The target was a 4Fe-4S ferredoxin-type domain-containing protein from the TACK group.

Target sequence: MVRPQDRKFVSADPEKCVGCIVCEYACSMTNENTFNPTKSRIRALRLGPLNNIAVTCRHCEDPACVAACPRDALRQEEDTGIIVVDEDACDGCAWCISACQFGAMMMHPDKKVAFTCNSCKDQEDGPQCVKWCPEEALTFVTAQQLAQKSRIIAVRNLFQDTKEKKAESK

Starting binder sequence: FYEEIAKEVQEKIREFARRAEGLSEQERMILTLEAMKTVQRIIRRYFEGKKSEKHMEIPRIIARRYLPLIIRAIQ

Backbone model:
Amino acid sequence: MVRPQDRKFVSADPEKCVGCIVCEYACSMTNENTFNPTKSRIRALRLGPLNNIAVTCRHCEDPACVAACPRDALRQEEDTGIIVVDEDACDGCAWCISACQFGAMMMHPDKKVAFTCNSCKDQEDGPQCVKWCPEEALTFVTAQQLAQKSRIIAVRNLFQDTKEKKAESK
Amino acid sequence: FYEEIAKEVQEKIREFARRAEGLSEQERMILTLEAMKTVQRIIRRYFEGKKSEKHMEIPRIIARRYLPLIIRAIQ
């Protein structure tokens, strides 16, 4: 049984992302053989003038998108957690899109079926969005690796704040 | 300022276009992505250290405008 903590997904650092959408071009060329952002499985979102973040599938332990599908067109691969869509079974109802808490499930513009990140499993050097990001805002990590990174940053910020308060009190 | 950005970016795109001559389709795909990455880094350097709303919006607009031009130049 594949452990959820061993499943990798693409994580975005909003502090580094500038919204250039190179990741969307890399993803669509890799998966669709065309430089076309509408066919990308990653989406760079503009949350505001100064805030950008890229969104991908998290390969959830209990995927709401699979549970929501009325046609049983979605399944989760045991090893990777990747969500696979049976395009013959999918009727394009978009319930899986509504069910995803991360906004990572999408509708293919030509095929009218659901699609989402496949972790570039067929690429020897890993996810192409990570490889080609000019700002290095994307990493391919497990949930445990992401939690450790976040803890280090939070603890570092606490120590920095303590040092500043101590220096100011002199 | 913007004229300097355009000059440097266009010269770099021309360099990539020359490198594309004789390359296979797969090699040109890789080169196109290299060009996109390089051009974005050039543009960002001109705005390094600036945090105003304009300084974040303008480099994004410029970068996105060049991406289709890079594709046409190399593919």

All structures and binding effects described here were computed, and none was measured.

## Design 1: E34->D and K37->R

Two charge-preserving mutations were made in binder helix 2. E34 had rested against target W132, while K37 had touched target W132 and P134 and hydrogen-bonded to the backbone of K131. The pair was predicted to be harmless but no improvement, so the starting design remained the parent, the best design so far. D34 and R37 reproduced these contacts, suggesting some tolerance for side-chain length.

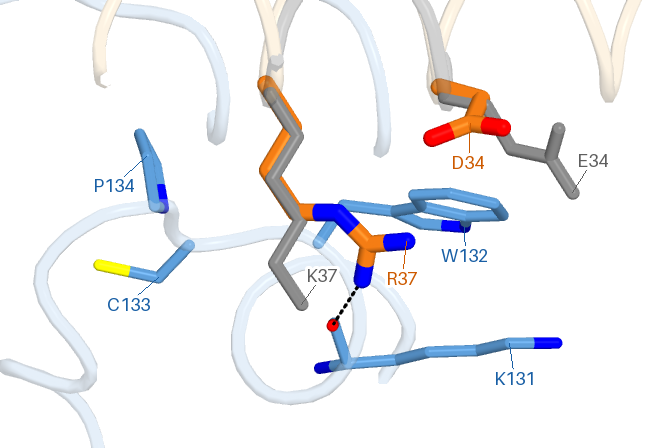
K37->R and E34->D beside target K131, W132 and P134, with old side chains in gray, new ones in orange and target residues in blue. Each close-up shows one of several predicted models, with close polar atoms joined by dashes; the text follows the consensus of the predictions, so the two can differ.

## Design 2: K54->E and A63->S

In binder helix 3, K54->E reversed a charge and A63->S added a hydroxyl group. Neither original residue had made a persistent target contact. Together the mutations were predicted to be helpful, and both passed into the new parent. E54 stayed clear of the target, and S63 only grazed target C20. These contacts did little to explain the gain, which could not be assigned to either mutation alone.

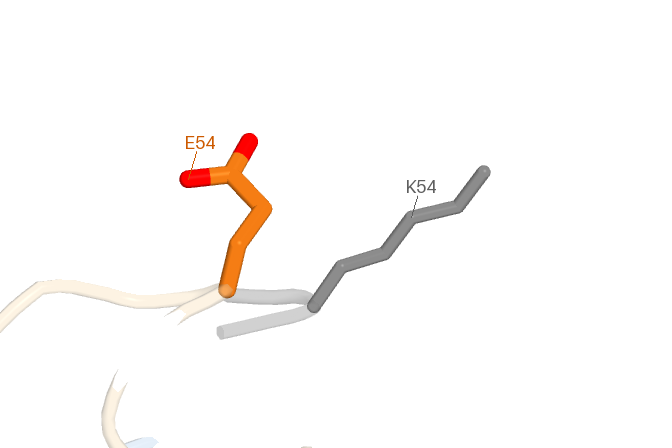
K54->E, with no target residue near enough to be drawn.

## Design 3: P59->L

Leucine replaced P59, a helix 3 residue with no lasting target contact. The mutation was predicted to be helpful and was carried forward. L59 lay against target V18, and binder S63 and R64 both settled against target C20. The gain may have come from the added nonpolar contact, from a more regular helix, or both, since proline lacks the backbone hydrogen that helical hydrogen bonding requires.

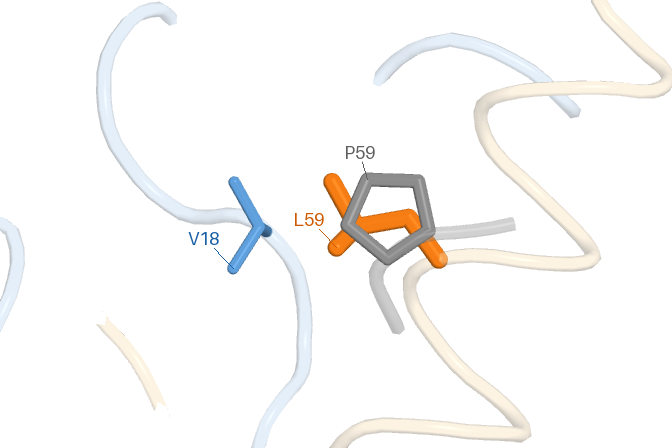
P59->L beside target V18.

## Design 4: E57->N and R64->F

This design replaced two charged residues in helix 3. E57 had formed a salt bridge with target R46, and R64 had hydrogen-bonded to the backbone of target G19 while touching C20 and I21. Predicted to be harmful, the pair was discarded.

N57 touched target P49 but made no salt bridge, and F64 retained only target I21. Binder Q40 also lost a hydrogen bond to target E135, and binder R60 and S63 parted from target G19 and C20, respectively, although binder M56 gained target P49. A phenyl ring cannot replace arginine as a hydrogen-bond donor, so lost polar interactions were a plausible cause, with each mutation's share unresolved.

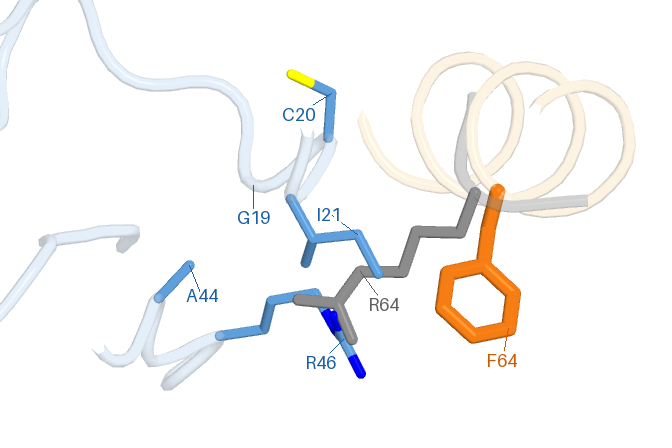
R64->F with target G19, C20, I21, A44 and R46.

## Design 5: R60->Q

Glutamine replaced R60 of helix 3, which had touched target G19 and held its positive charge near that of target R46. The change was predicted to be neutral, and the parent was kept. Q60 hydrogen-bonded to target N52 and the backbone of V18 and touched G19 and R46, while binder E57 also came to rest against target R46. Removing a likely repulsion and adding hydrogen bonds thus brought no clear benefit, perhaps because the polar groups had to give up bonds to water.

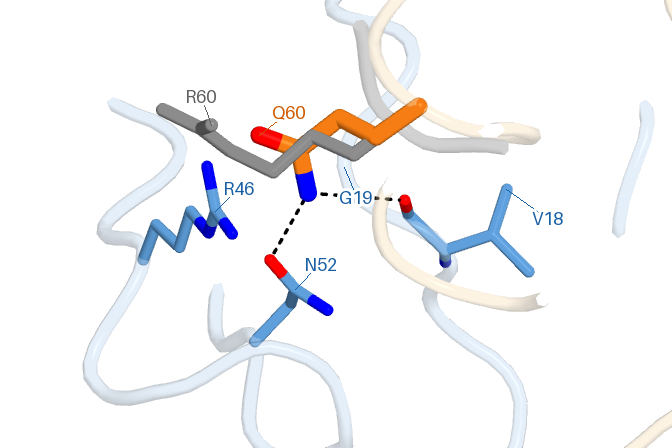
R60->Q among target V18, G19, R46 and N52.

## Design 6: P68->R

P68, in helix 3, had only brushed target Y25. Its replacement by arginine was predicted to be harmless, without displacing the parent. R68 was equally marginal against that tyrosine, while binder I30 lost contact with target W132 and binder Q40 lost its hydrogen bond to target E135. Removing a helical proline was evidently not sufficient in itself for a gain.

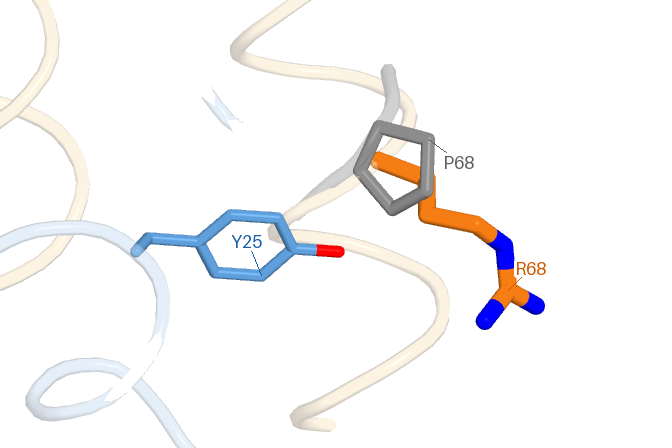
P68->R near target Y25.

## Design 7: K37->Y and E53->T

One mutation fell in each of helices 2 and 3. K37 had bonded to the backbone of target K131 and touched W132 and P134, and E53 had rested on target P49 and L50. The predicted effect was neutral, and neither mutation was retained.

Y37 lay along target W132, C133 and P134 without the backbone bond, and T53 reached only target P49. The contact of binder I30 with target W132 and the salt bridge from binder R41 to target E136 also disappeared. The broad aromatic surface may have compensated, or the lost interactions may have contributed little.

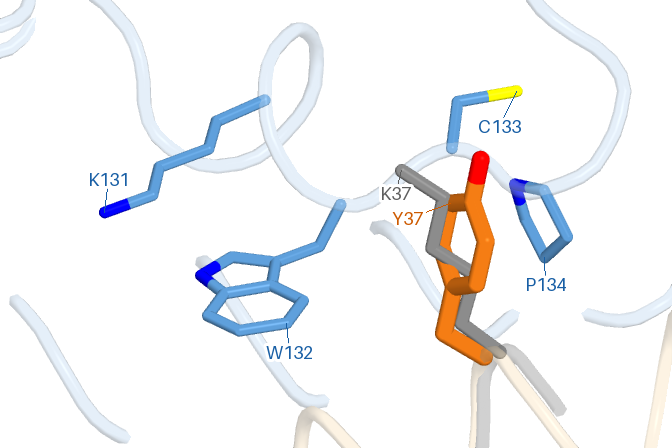
K37->Y beside target K131, W132, C133 and P134.

## Design 8: Q40->W and R64->Q

Tryptophan replaced Q40 of helix 2, which had touched target C20 and P134 and hydrogen-bonded to E135. Glutamine replaced R64, the helix 3 partner of target G19, C20 and I21. This combination was predicted to be harmful, and the parent stood.

W40 preserved the glutamine's interactions and also reached target V18. Q64 kept the bond to the target G19 backbone but lost C20 and I21. Binder L59, S63 and L67 lost target V18, C20 and I21, respectively. The bulky indole may have crowded helix 3 away, or glutamine may have been too short to replace arginine; the design did not separate these possibilities.

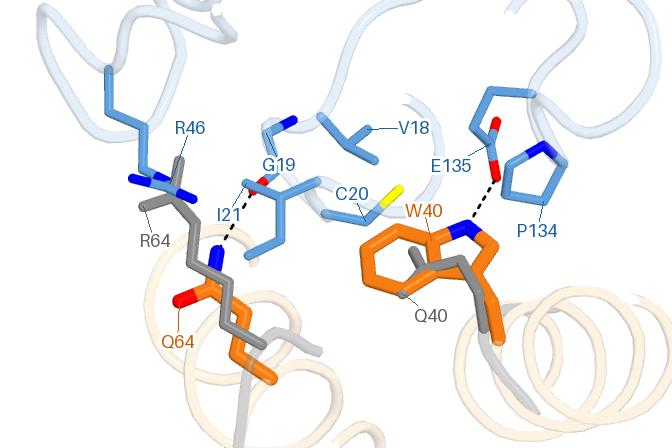
Q40->W and R64->Q with target V18, G19, C20, I21, P134 and E135.

## Design 9: E34->Y

In the parent, E34 of helix 2 made only glancing contact with target W132. Tyrosine at this position was predicted to be harmless but offered no advantage and was not adopted. Y34 lay more fully against the tryptophan, while binder I30 lost touch with it, so one contact may simply have replaced another.

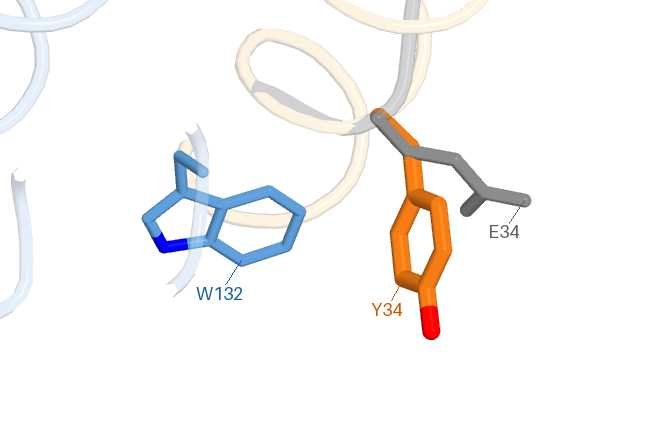
E34->Y next to target W132.

## Design 10: L33->K

Lysine replaced L33 of helix 2, which had sat among target A26, F35 and W132. This single mutation was predicted to be severely harmful and was rejected. K33 touched target K131 and W132 but no longer A26 or F35. Binder I30 lost target W132, and binder R41 no longer rested against target P134. The nonpolar site probably could not accommodate a charge, which is costly to remove from water, and the nearby target lysine may have added repulsion.

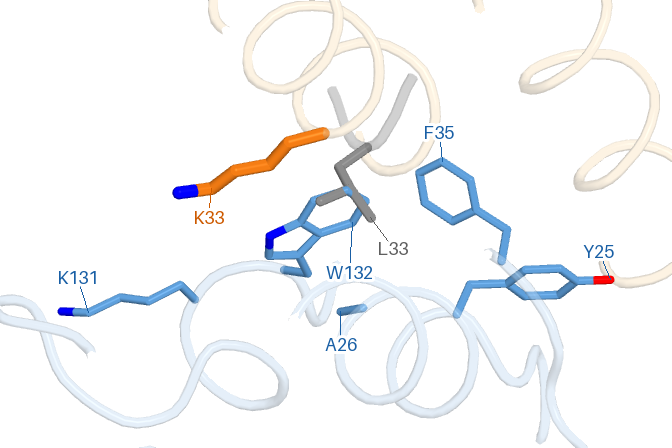
L33->K with target Y25, A26, F35, K131 and W132.

## Design 11: L33->V and E53->N

Here valine replaced the leucine that had touched target A26, F35 and W132, and asparagine replaced E53, the neighbor of target P49 and L50. The pair was predicted to be harmless, with no gain, leaving the parent unchanged.

V33 kept the leucine's partners and added target M29, while N53 touched only target P49. The binder's own M29 gained target N33 and F35, and binder I30 lost target W132. Set beside the lysine result, this suggested that nonpolar character mattered more at binder position 33 than exact size.

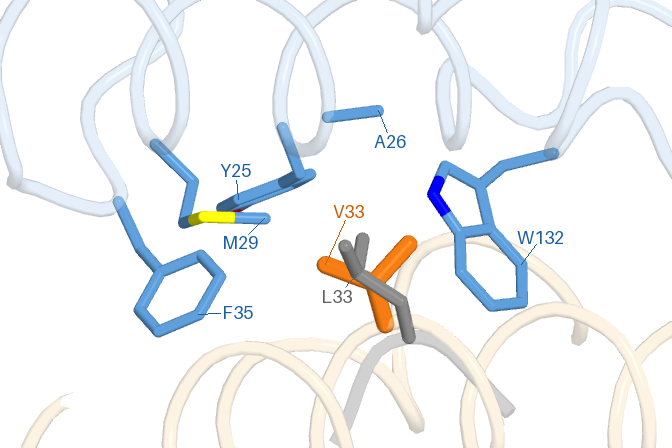
L33->V among target Y25, A26, M29, F35 and W132.

## Design 12: E53->Q

E53->Q removed the charge from the helix 3 residue that had touched target P49 and L50. The prediction was neutral, and the mutation was set aside. Like threonine and asparagine, glutamine retained only target P49. Neither the charge nor this residue's contact with target L50 therefore appeared essential.

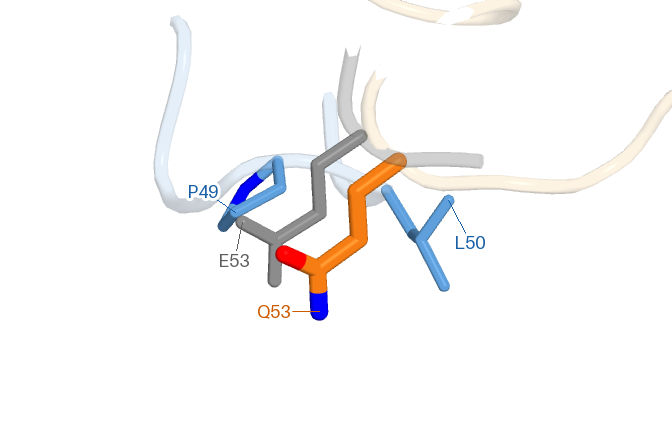
E53->Q near target P49 and L50.

## Design 13: E57->D

This mutation shortened the acidic helix 3 side chain that had paired with target R46. It was predicted to be harmless, though no better than the parent, which was kept. D57 maintained the salt bridge, probably because the flexible target arginine could meet a carboxylate at either length.

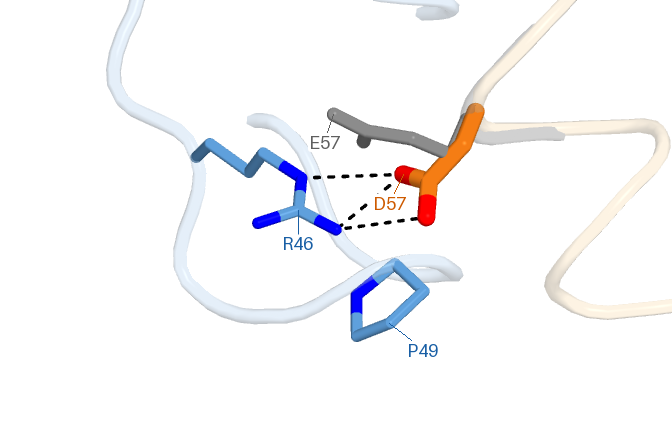
E57->D with target R46 and P49.

## Design 14: E57->D and L69->R

The same shortening opposite target R46 was combined with arginine in place of L69, a helix 3 residue without sustained target contact. The two were predicted to be neutral together and were not carried forward. D57 held the salt bridge and touched target P49. R69 stayed off the interface, which probably explained why its charge was tolerated.

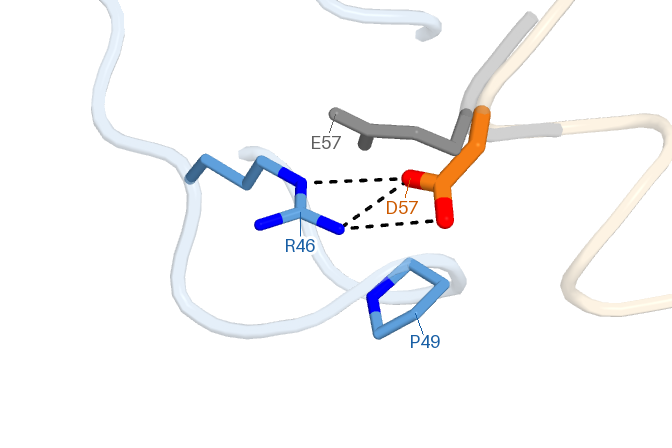
E57->D in this double mutant, beside target R46 and P49.

## Design 15: Q40->M and E57->D

Methionine replaced Q40, which had touched target C20 and P134 and bonded to E135, while aspartate again replaced E57, the partner of target R46. Predicted to be harmless but not beneficial, this design left the parent in place. M40 kept target C20 and P134 without the hydrogen bond, and D57 paired with target R46 and touched P49. Fitting the space at binder position 40 may have mattered more than hydrogen bonding.

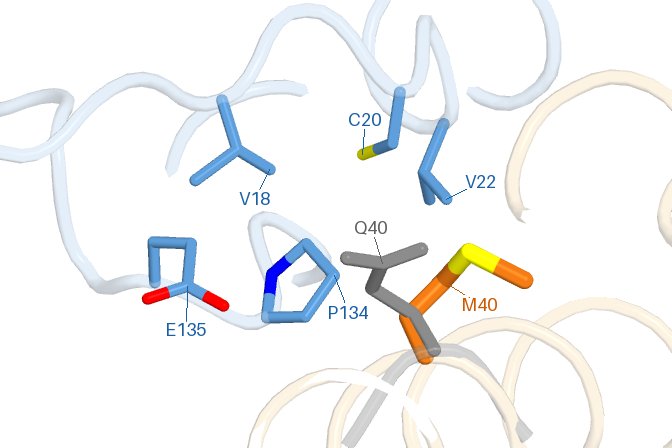
Q40->M with target V18, C20, V22, P134 and E135.

## The resulting binder and the target's preferences

Design 3 was the best overall. It carried K54->E, P59->L and A63->S, had a confidently modelled interface, and was predicted to be far better than the starting design.

Final binder sequence: FYEEIAKEVQEKIREFARRAEGLSEQERMILTLEAMKTVQRIIRRYFEGKKSEEHMEILRIISRRYLPLIIRAIQ

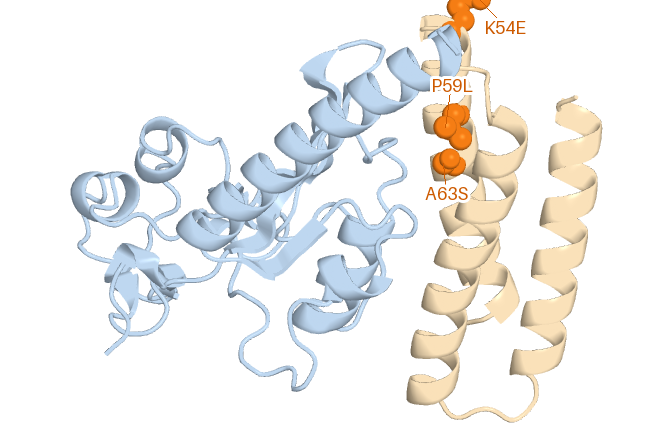
The final complex, with the target in pale blue, the binder in pale orange and side chains that differ from the start as orange spheres.

The predictions most clearly favored a nonpolar residue, leucine or valine, at binder position 33, facing target A26, F35 and W132. Binder M36, L67 and I71 covered the adjoining surface around target Y25, although they were never varied. In helix 3, the predictions favored leucine over proline at position 59, against target V18, along with E54 and S63 as a pair. Less certainly, because the evidence of harm came from double mutations, they favored binder R64 along target G19 to I21, an acid at binder position 57 opposite target R46, and a flexible, medium-sized residue at binder position 40.

Binder positions 34, 37, 53, 60, 68 and 69 tolerated the substitutions tried, and extra contacts alone did not ensure a predicted gain. The change most clearly to avoid was lysine at position 33, followed by combinations that replaced R64 while removing the acid at position 57 or placing tryptophan at position 40.